Client: The target is D-aminoacyl-tRNA deacylase from Digenea: MSSAKIVFQCCMSAKLLVEEGGSETTINKGLIAYVAFLKDCSDEVLHKIAETICTVRLISDSNDKLRSVIDSPCDLLIVPQFCLSGKLKGKCFQYHTAVPKVAAESLYSRLVKSCDTFLRSSATWLSKSCKLSYGTFGIRQILNIETNGPFTHVVEL

The starting minibinder is: SRRRRYDYGYLSTDDDILDFIEDVKEDDLDDHEVAESRLDYLYVFLDEEGRESLPDEVARALDEGDDLSDDQIRDAFDRIERVYRRRQ

The predicted pose of the binder on its target:
Amino acid sequence: MSSAKIVFQCCMSAKLLVEEGGSETTINKGLIAYVAFLKDCSDEVLHKIAETICTVRLISDSNDKLRSVIDSPCDLLIVPQFCLSGKLKGKCFQYHTAVPKVAAESLYSRLVKSCDTFLRSSATWLSKSCKLSYGTFGIRQILNIETNGPFTHVVEL
Amino acid sequence: SRRRRYDYGYLSTDDDILDFIEDVKEDDLDDHEVAESRLDYLYVFLDEEGRESLPDEVARALDEGDDLSDDQIRDAFDRIERVYRRRQ
Repeated sequence: MSSAKIVFQCCMSAKLLVEEGGSETTINKGLIAYVAFLKDCSDEVLHKIAETICTVRLISDSNDKLRSVIDSPCDLLIVPQFCLSGKLKGKCFQYHTAVPKVAAESLYSRLVKSCDTFLRSSATWLSKSCKLSYGTFGIRQILNIETNGPFTHVVEL
Repeated sequence: SRRRRYDYGYLSTDDDILDFIEDVKEDDLDDHEVAESRLDYLYVFLDEEGRESLPDEVARALDEGDDLSDDQIRDAFDRIERVYRRRQ
């Protein structure tokens, strides 16, 4: 039984914009992780989700070897995307496997903190001034991505 | 209707929920598959009071992805609307 569904995309850069002149957050070369929490997701699994995001080897280095966010090192953008939990029934999606919004907001905040803690444990990641950025939960934001892929992968944890 | 019904944005506020229900009642209740999908979507964003307004059988079906009747779907929207409108 899965606790989360994550989509990964590689980017040369990404930008999140809050509509109507709001704030902007950006990353450079790195990984975008779109996250949906599924029912029965618990705090125990958050560490595994954060570790997976930070250590999955999807970023090519100069020698064409795949590296992780923490080992490259590179930037990370986390985006809440509950729609990943959707299941197609006829021509419409249903989201009965999604954790309710109230719980999802709490899980998302703690996931972001867990990723931050994990990345900051690496002197290499810190020394390269890499960024962890994240989308604001519950608000529609405009996402711009420049990519040469995006080399999309899906994982269920 | 506000022409945003195919937009899967978050229902962040009580007004978002009420506007969503109004749009569904105006446009979608005559199509069972669409109406059921809309209720399933709305259910994700309900707080405890909203979820508790539903009959146990309906809440269980929404949690499990089981089919609902047209009458159950319509009643669910009415119950949710009453909760959120009452606390305005």

Consultant: All structures and binding effects here are computed predictions, not measurements.

Client: What does Glu36Tyr, in the binder's second helix, do?

Consultant: Predicted affinity increases, and this design becomes the template. Glutamate forms a salt bridge with target Lys89, whereas tyrosine lies against target Gln94 and His96. Covering that surface with a ring may be worth more than an exposed charge pair.

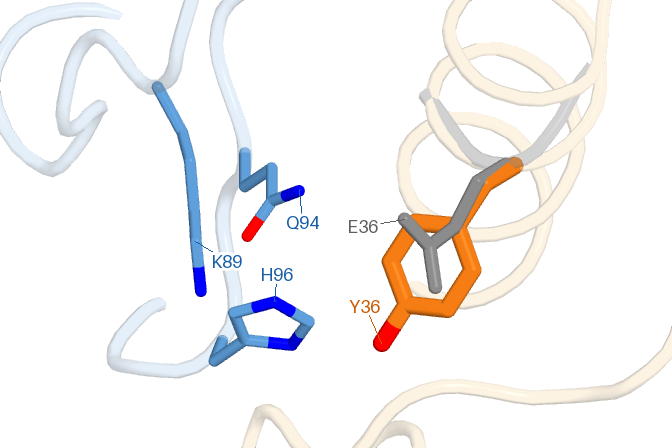
Glu36Tyr, with the old side chain gray, the new one orange, and target Lys89, Gln94 and His96 blue. Only one of the repeated predictions is pictured each time, with dashes for its possible hydrogen bonds; only those that persist from model to model count as bonds in the text.

Client: And Ala61Ser in helix 4, with Gly65Ser in the following loop?

Consultant: The pair scores below the template. Ser61 makes no lasting contact. Ser65 hydrogen-bonds to target Lys89 and Gln94 and meets His96, but binder Tyr36 and Asp40 lose that histidine, so new contacts may just displace existing ones.

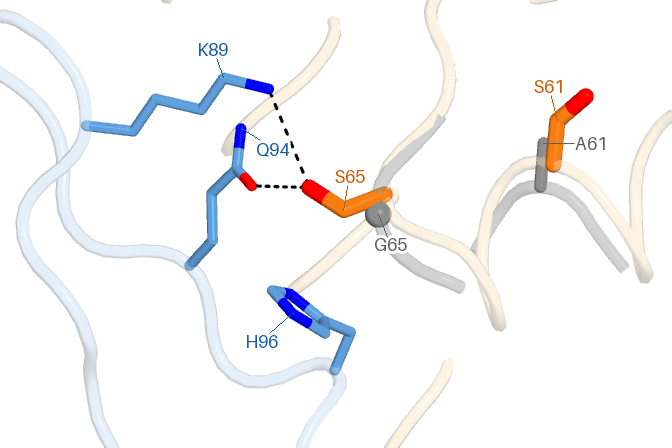
Gly65Ser and Ala61Ser, with target Lys89, Gln94 and His96.

Client: What about Ser12Arg, in the binder's early loop?

Consultant: It is predicted to bind more weakly. The backbone hydrogen bond to target Lys101 survives, but serine's bond to the target Gly138 backbone gives way to packing against Ile139, possibly a poor exchange. Binder Tyr36 and Asp40 also lose side-chain contacts with target His96.

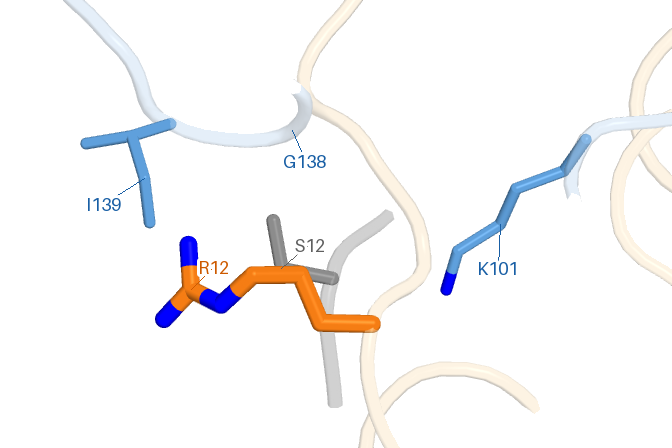
Ser12Arg, with target Lys101, Gly138 and Ile139.

Client: How does Tyr41Met in helix 2 fare?

Consultant: It gives a predicted gain and joins the template. Both side chains rest against target Phe82 and Tyr95, so the contacts offer no clear explanation. Flexible methionine may fit those rings more comfortably.

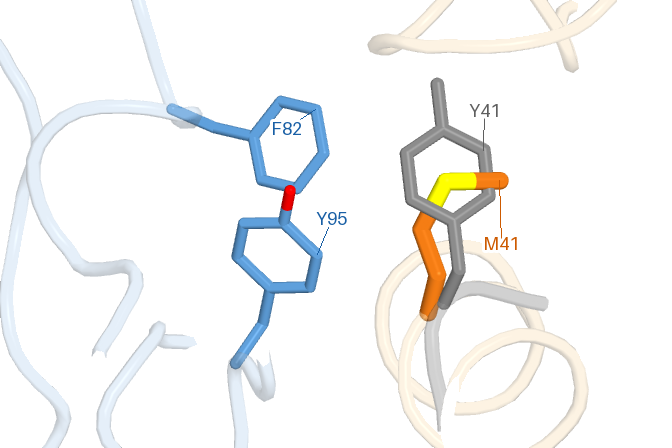
Tyr41Met, with target Phe82 and Tyr95.

Client: What of Val44Phe in helix 2, with Glu64Pro in helix 4?

Consultant: Predicted affinity decreases sharply. Phe44 keeps valine's partners and adds target Val99, Pro100 and Ala104, while Pro64 gains a backbone bond to target His96. However, binder Met41 loses target Phe82, and binder Ser12 loses target Lys101. The bulky ring may displace its neighbours, or proline may strain its helix.

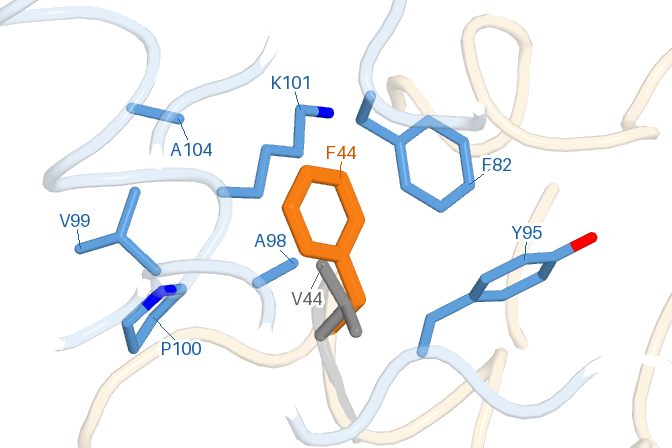
Val44Phe, with target residues including Phe82, Ala98, Pro100 and Lys101.

Client: And Tyr10Asp in the early loop?

Consultant: Predicted binding is about the same, so the template keeps tyrosine. Packing against target Ile139 and Arg140 is replaced by a salt bridge to Arg140 and a backbone bond to Lys101. Binder Leu11 and Ser12 lose their bonds to that lysine, so the changes may cancel.

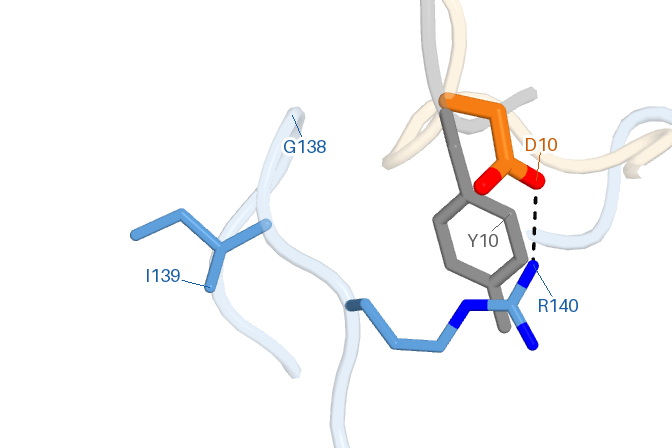
Tyr10Asp, with target Gly138, Ile139 and Arg140.

Client: Suppose Val44Ala comes with Arg51Glu, in helix 3?

Consultant: That design scores far below the template. Alanine still touches target Phe82 but no longer reaches Ala98, and glutamate gives up arginine's contact with target Pro100. Either loss of packing could be responsible.

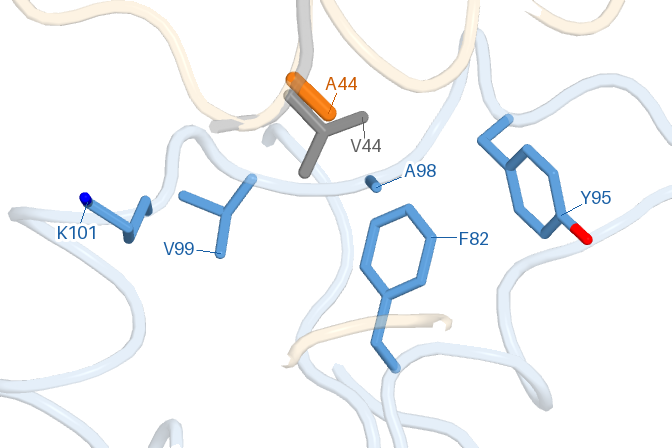
Val44Ala, with target residues including Phe82, Ala98 and Lys101.

Client: What happens with Tyr10Gln and Met41Tyr?

Consultant: Together they are predicted to impair binding. Gln10 leaves target Ile139 and Arg140 and only grazes the nearby surface, while Tyr41 keeps methionine's partners. Undoing the earlier gain at 41 is a plausible cause, though glutamine may contribute.

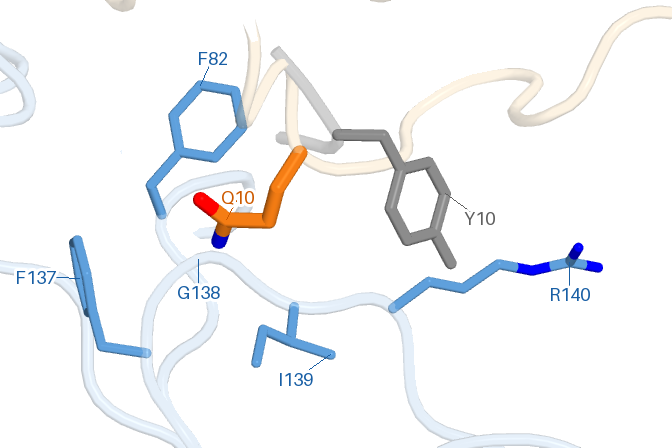
Tyr10Gln, with target Phe82 and Phe137 through Arg140.

Client: And Val44Phe with its helix 2 neighbour Phe45Lys?

Consultant: This is a predicted loss. Both new side chains touch target Phe82, but position 44 loses target Ala98 and position 45 loses target Lys101. Lysine may be unwelcome beside another positive charge, although its effect cannot be separated from that of Phe44.

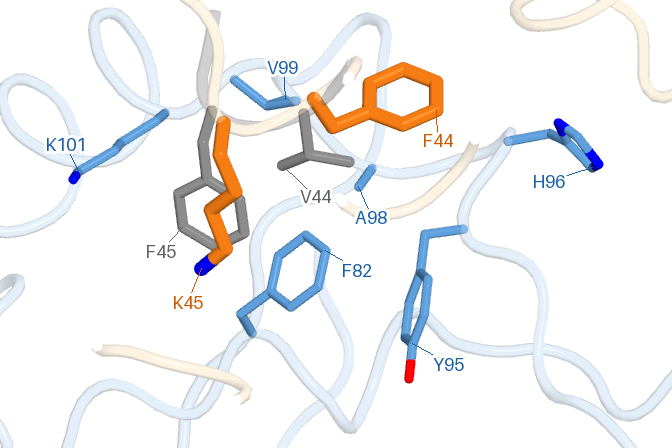
Val44Phe and Phe45Lys, with target residues including Phe82, Ala98 and Lys101.

Client: What does Gly9Met do in the early loop?

Consultant: It scores level with the template and is not kept. Glycine skims target Phe82, Gly138 and Ile139, and methionine merely brushes Phe82, apparently burying little of its hydrophobic side chain.

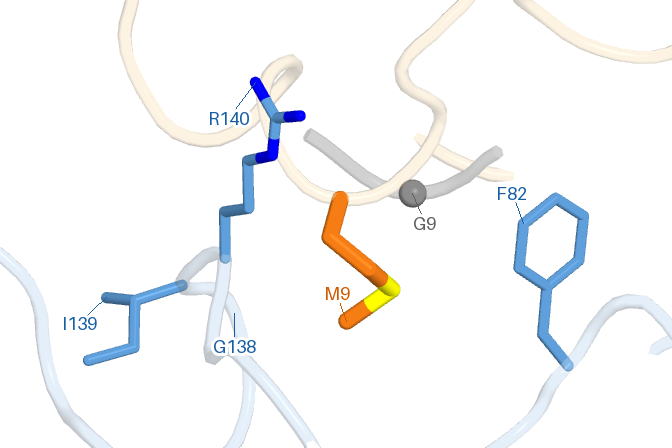
Gly9Met, with target Phe82, Gly138, Ile139 and Arg140.

Client: How about Met41Ala, with Asp63Gln in helix 4?

Consultant: Predicted affinity decreases. Position 63 keeps its backbone bond to target Lys39, while Ala41 retains target Tyr95 but loses Phe82. Alanine is probably too short to span both rings, though removing a negative charge near the lysine could also matter.

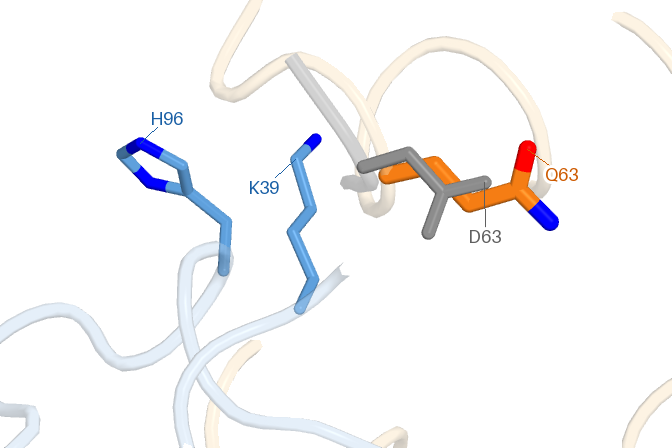
Asp63Gln, with target Lys39 and His96.

Client: And Leu62Gln, also in helix 4?

Consultant: The design is predicted to bind more weakly. Either residue scarcely reaches target His96, so the contacts do not explain it. Leucine might help support the binder's own fold.

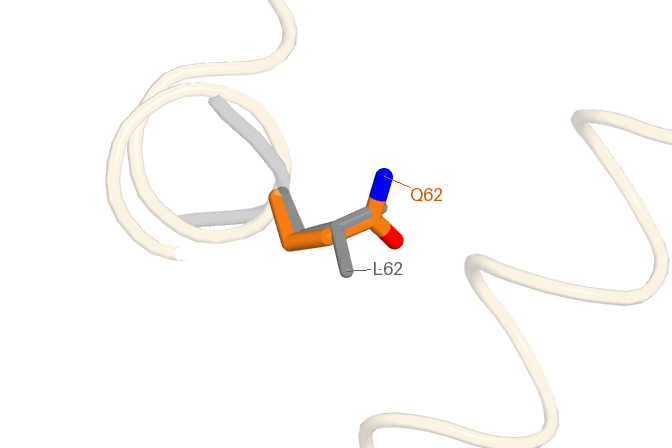
Leu62Gln, with no target residue near enough to draw.

Client: What about Tyr8Val in the early loop?

Consultant: Predicted affinity hardly moves, and tyrosine stays. Valine preserves the contact with target Cys83 and adds Phe82, suggesting that a smaller hydrophobic group suffices here.

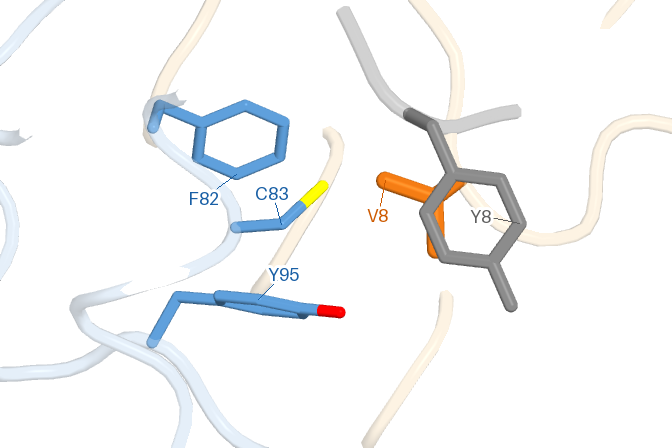
Tyr8Val, with target Phe82, Cys83 and Tyr95.

Client: How does Phe45His compare?

Consultant: It scores below the template. Histidine keeps target Phe82 but loses Lys101, and binder Tyr10 shifts away from target Ile139 and Arg140. Phenylalanine's less polar ring may better suit the lysine's hydrocarbon stem.

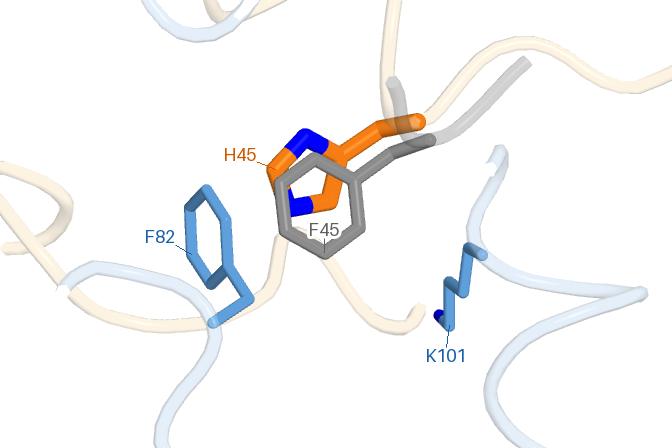
Phe45His, with target Phe82 and Lys101.

Client: And Ser12Thr?

Consultant: Predicted binding is essentially unchanged, so the template stands. Threonine keeps serine's hydrogen bonds to target Lys101 and Gly138, as might be expected of another small side chain with a hydroxyl.

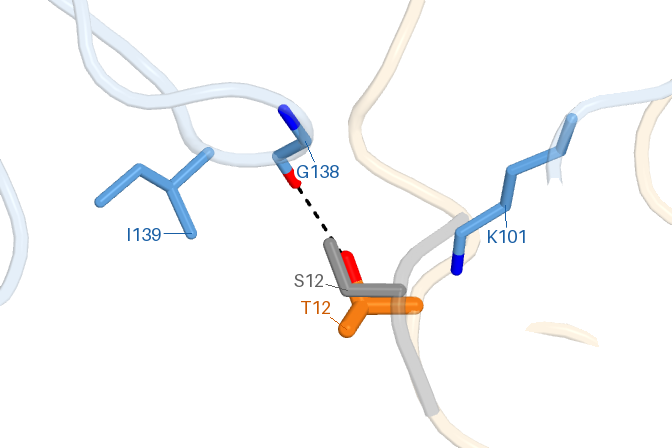
Ser12Thr, with target Lys101, Gly138 and Ile139.

Client: What comes of Phe45Tyr with Arg51Leu?

Consultant: A large predicted loss. Tyrosine still meets target Phe82 and Lys101, but leucine loses target Pro100. Both designs that replace binder Arg51 fall steeply, which suggests it matters, although neither changes it alone.

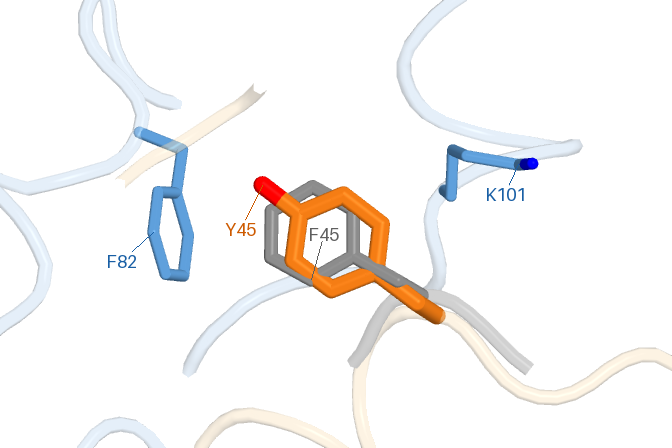
Phe45Tyr, with target Phe82 and Lys101.

Client: And Ser12Arg with Asp40Ser, in helix 2?

Consultant: This design is predicted to bind much more tightly and becomes the template. Arg12 trades serine's bond to target Gly138 for packing against Gly138 and Ile139, still bonding to Lys101. Ser40 loses aspartate's packing against target Tyr95 but keeps the bond to its backbone and the contact with Gln94. Binder Tyr36 and Leu62 gain contacts with target His96.

Ser12Arg alone gives a predicted loss on the earlier template with Tyr41. A smaller, neutral residue at 40 may let the helix settle better, but Asp40Ser never appears alone, so the gain could depend on the combination.

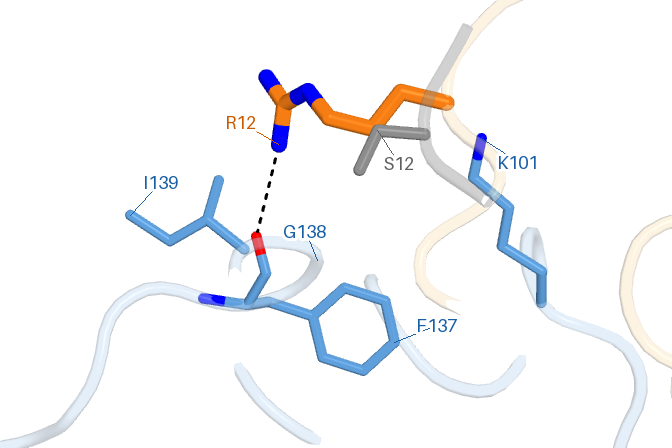
Ser12Arg, with target Lys101, Phe137, Gly138 and Ile139.

Client: Which design is best overall?

Consultant: That one, which scores far above the start and has a confidently predicted interface. It carries the substitutions Ser12Arg, Glu36Tyr, Asp40Ser and Tyr41Met: SRRRRYDYGYLRTDDDILDFIEDVKEDDLDDHEVAYSRLSMLYVFLDEEGRESLPDEVARALDEGDDLSDDQIRDAFDRIERVYRRRQ

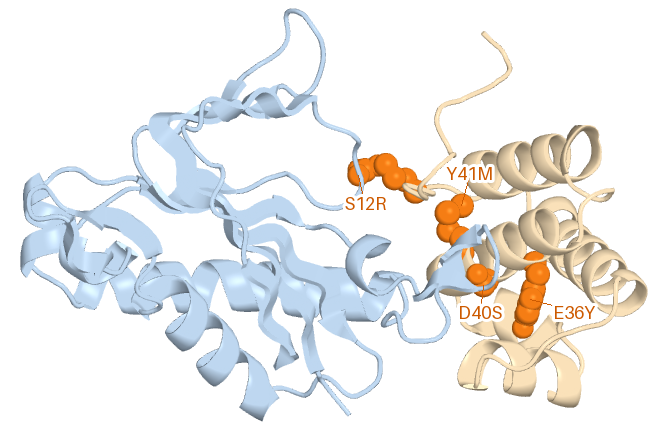
The final complex, with the target pale blue, the binder pale orange, and side chains that differ from the start as orange spheres.

Client: So what does this target want from a binder?

Consultant: The predictions favor a helix laid along target Lys91 to His96, with binder Glu33, Ser37 and Ser40 hydrogen-bonding to the target backbone. On that helix they prefer tyrosine at 36 and a hydrophobic group facing target Phe82, Tyr95, Ala98 and Lys101: flexible methionine at 41, compact valine at 44 and phenylalanine at 45. They also favor small, neutral Ser40 paired with Arg12, and keeping Leu62 and Arg51, whose long side chain reaches target Pro100.

Binder positions 8 to 10 tolerate the single substitutions tried, without predicted gain. The predictions argue against more polar residues at 45 or 62 and, less certainly because those substitutions come in pairs, against shrinking 41, resizing 44 or replacing 51. Extra contacts alone do not ensure a predicted gain, especially when they displace existing ones.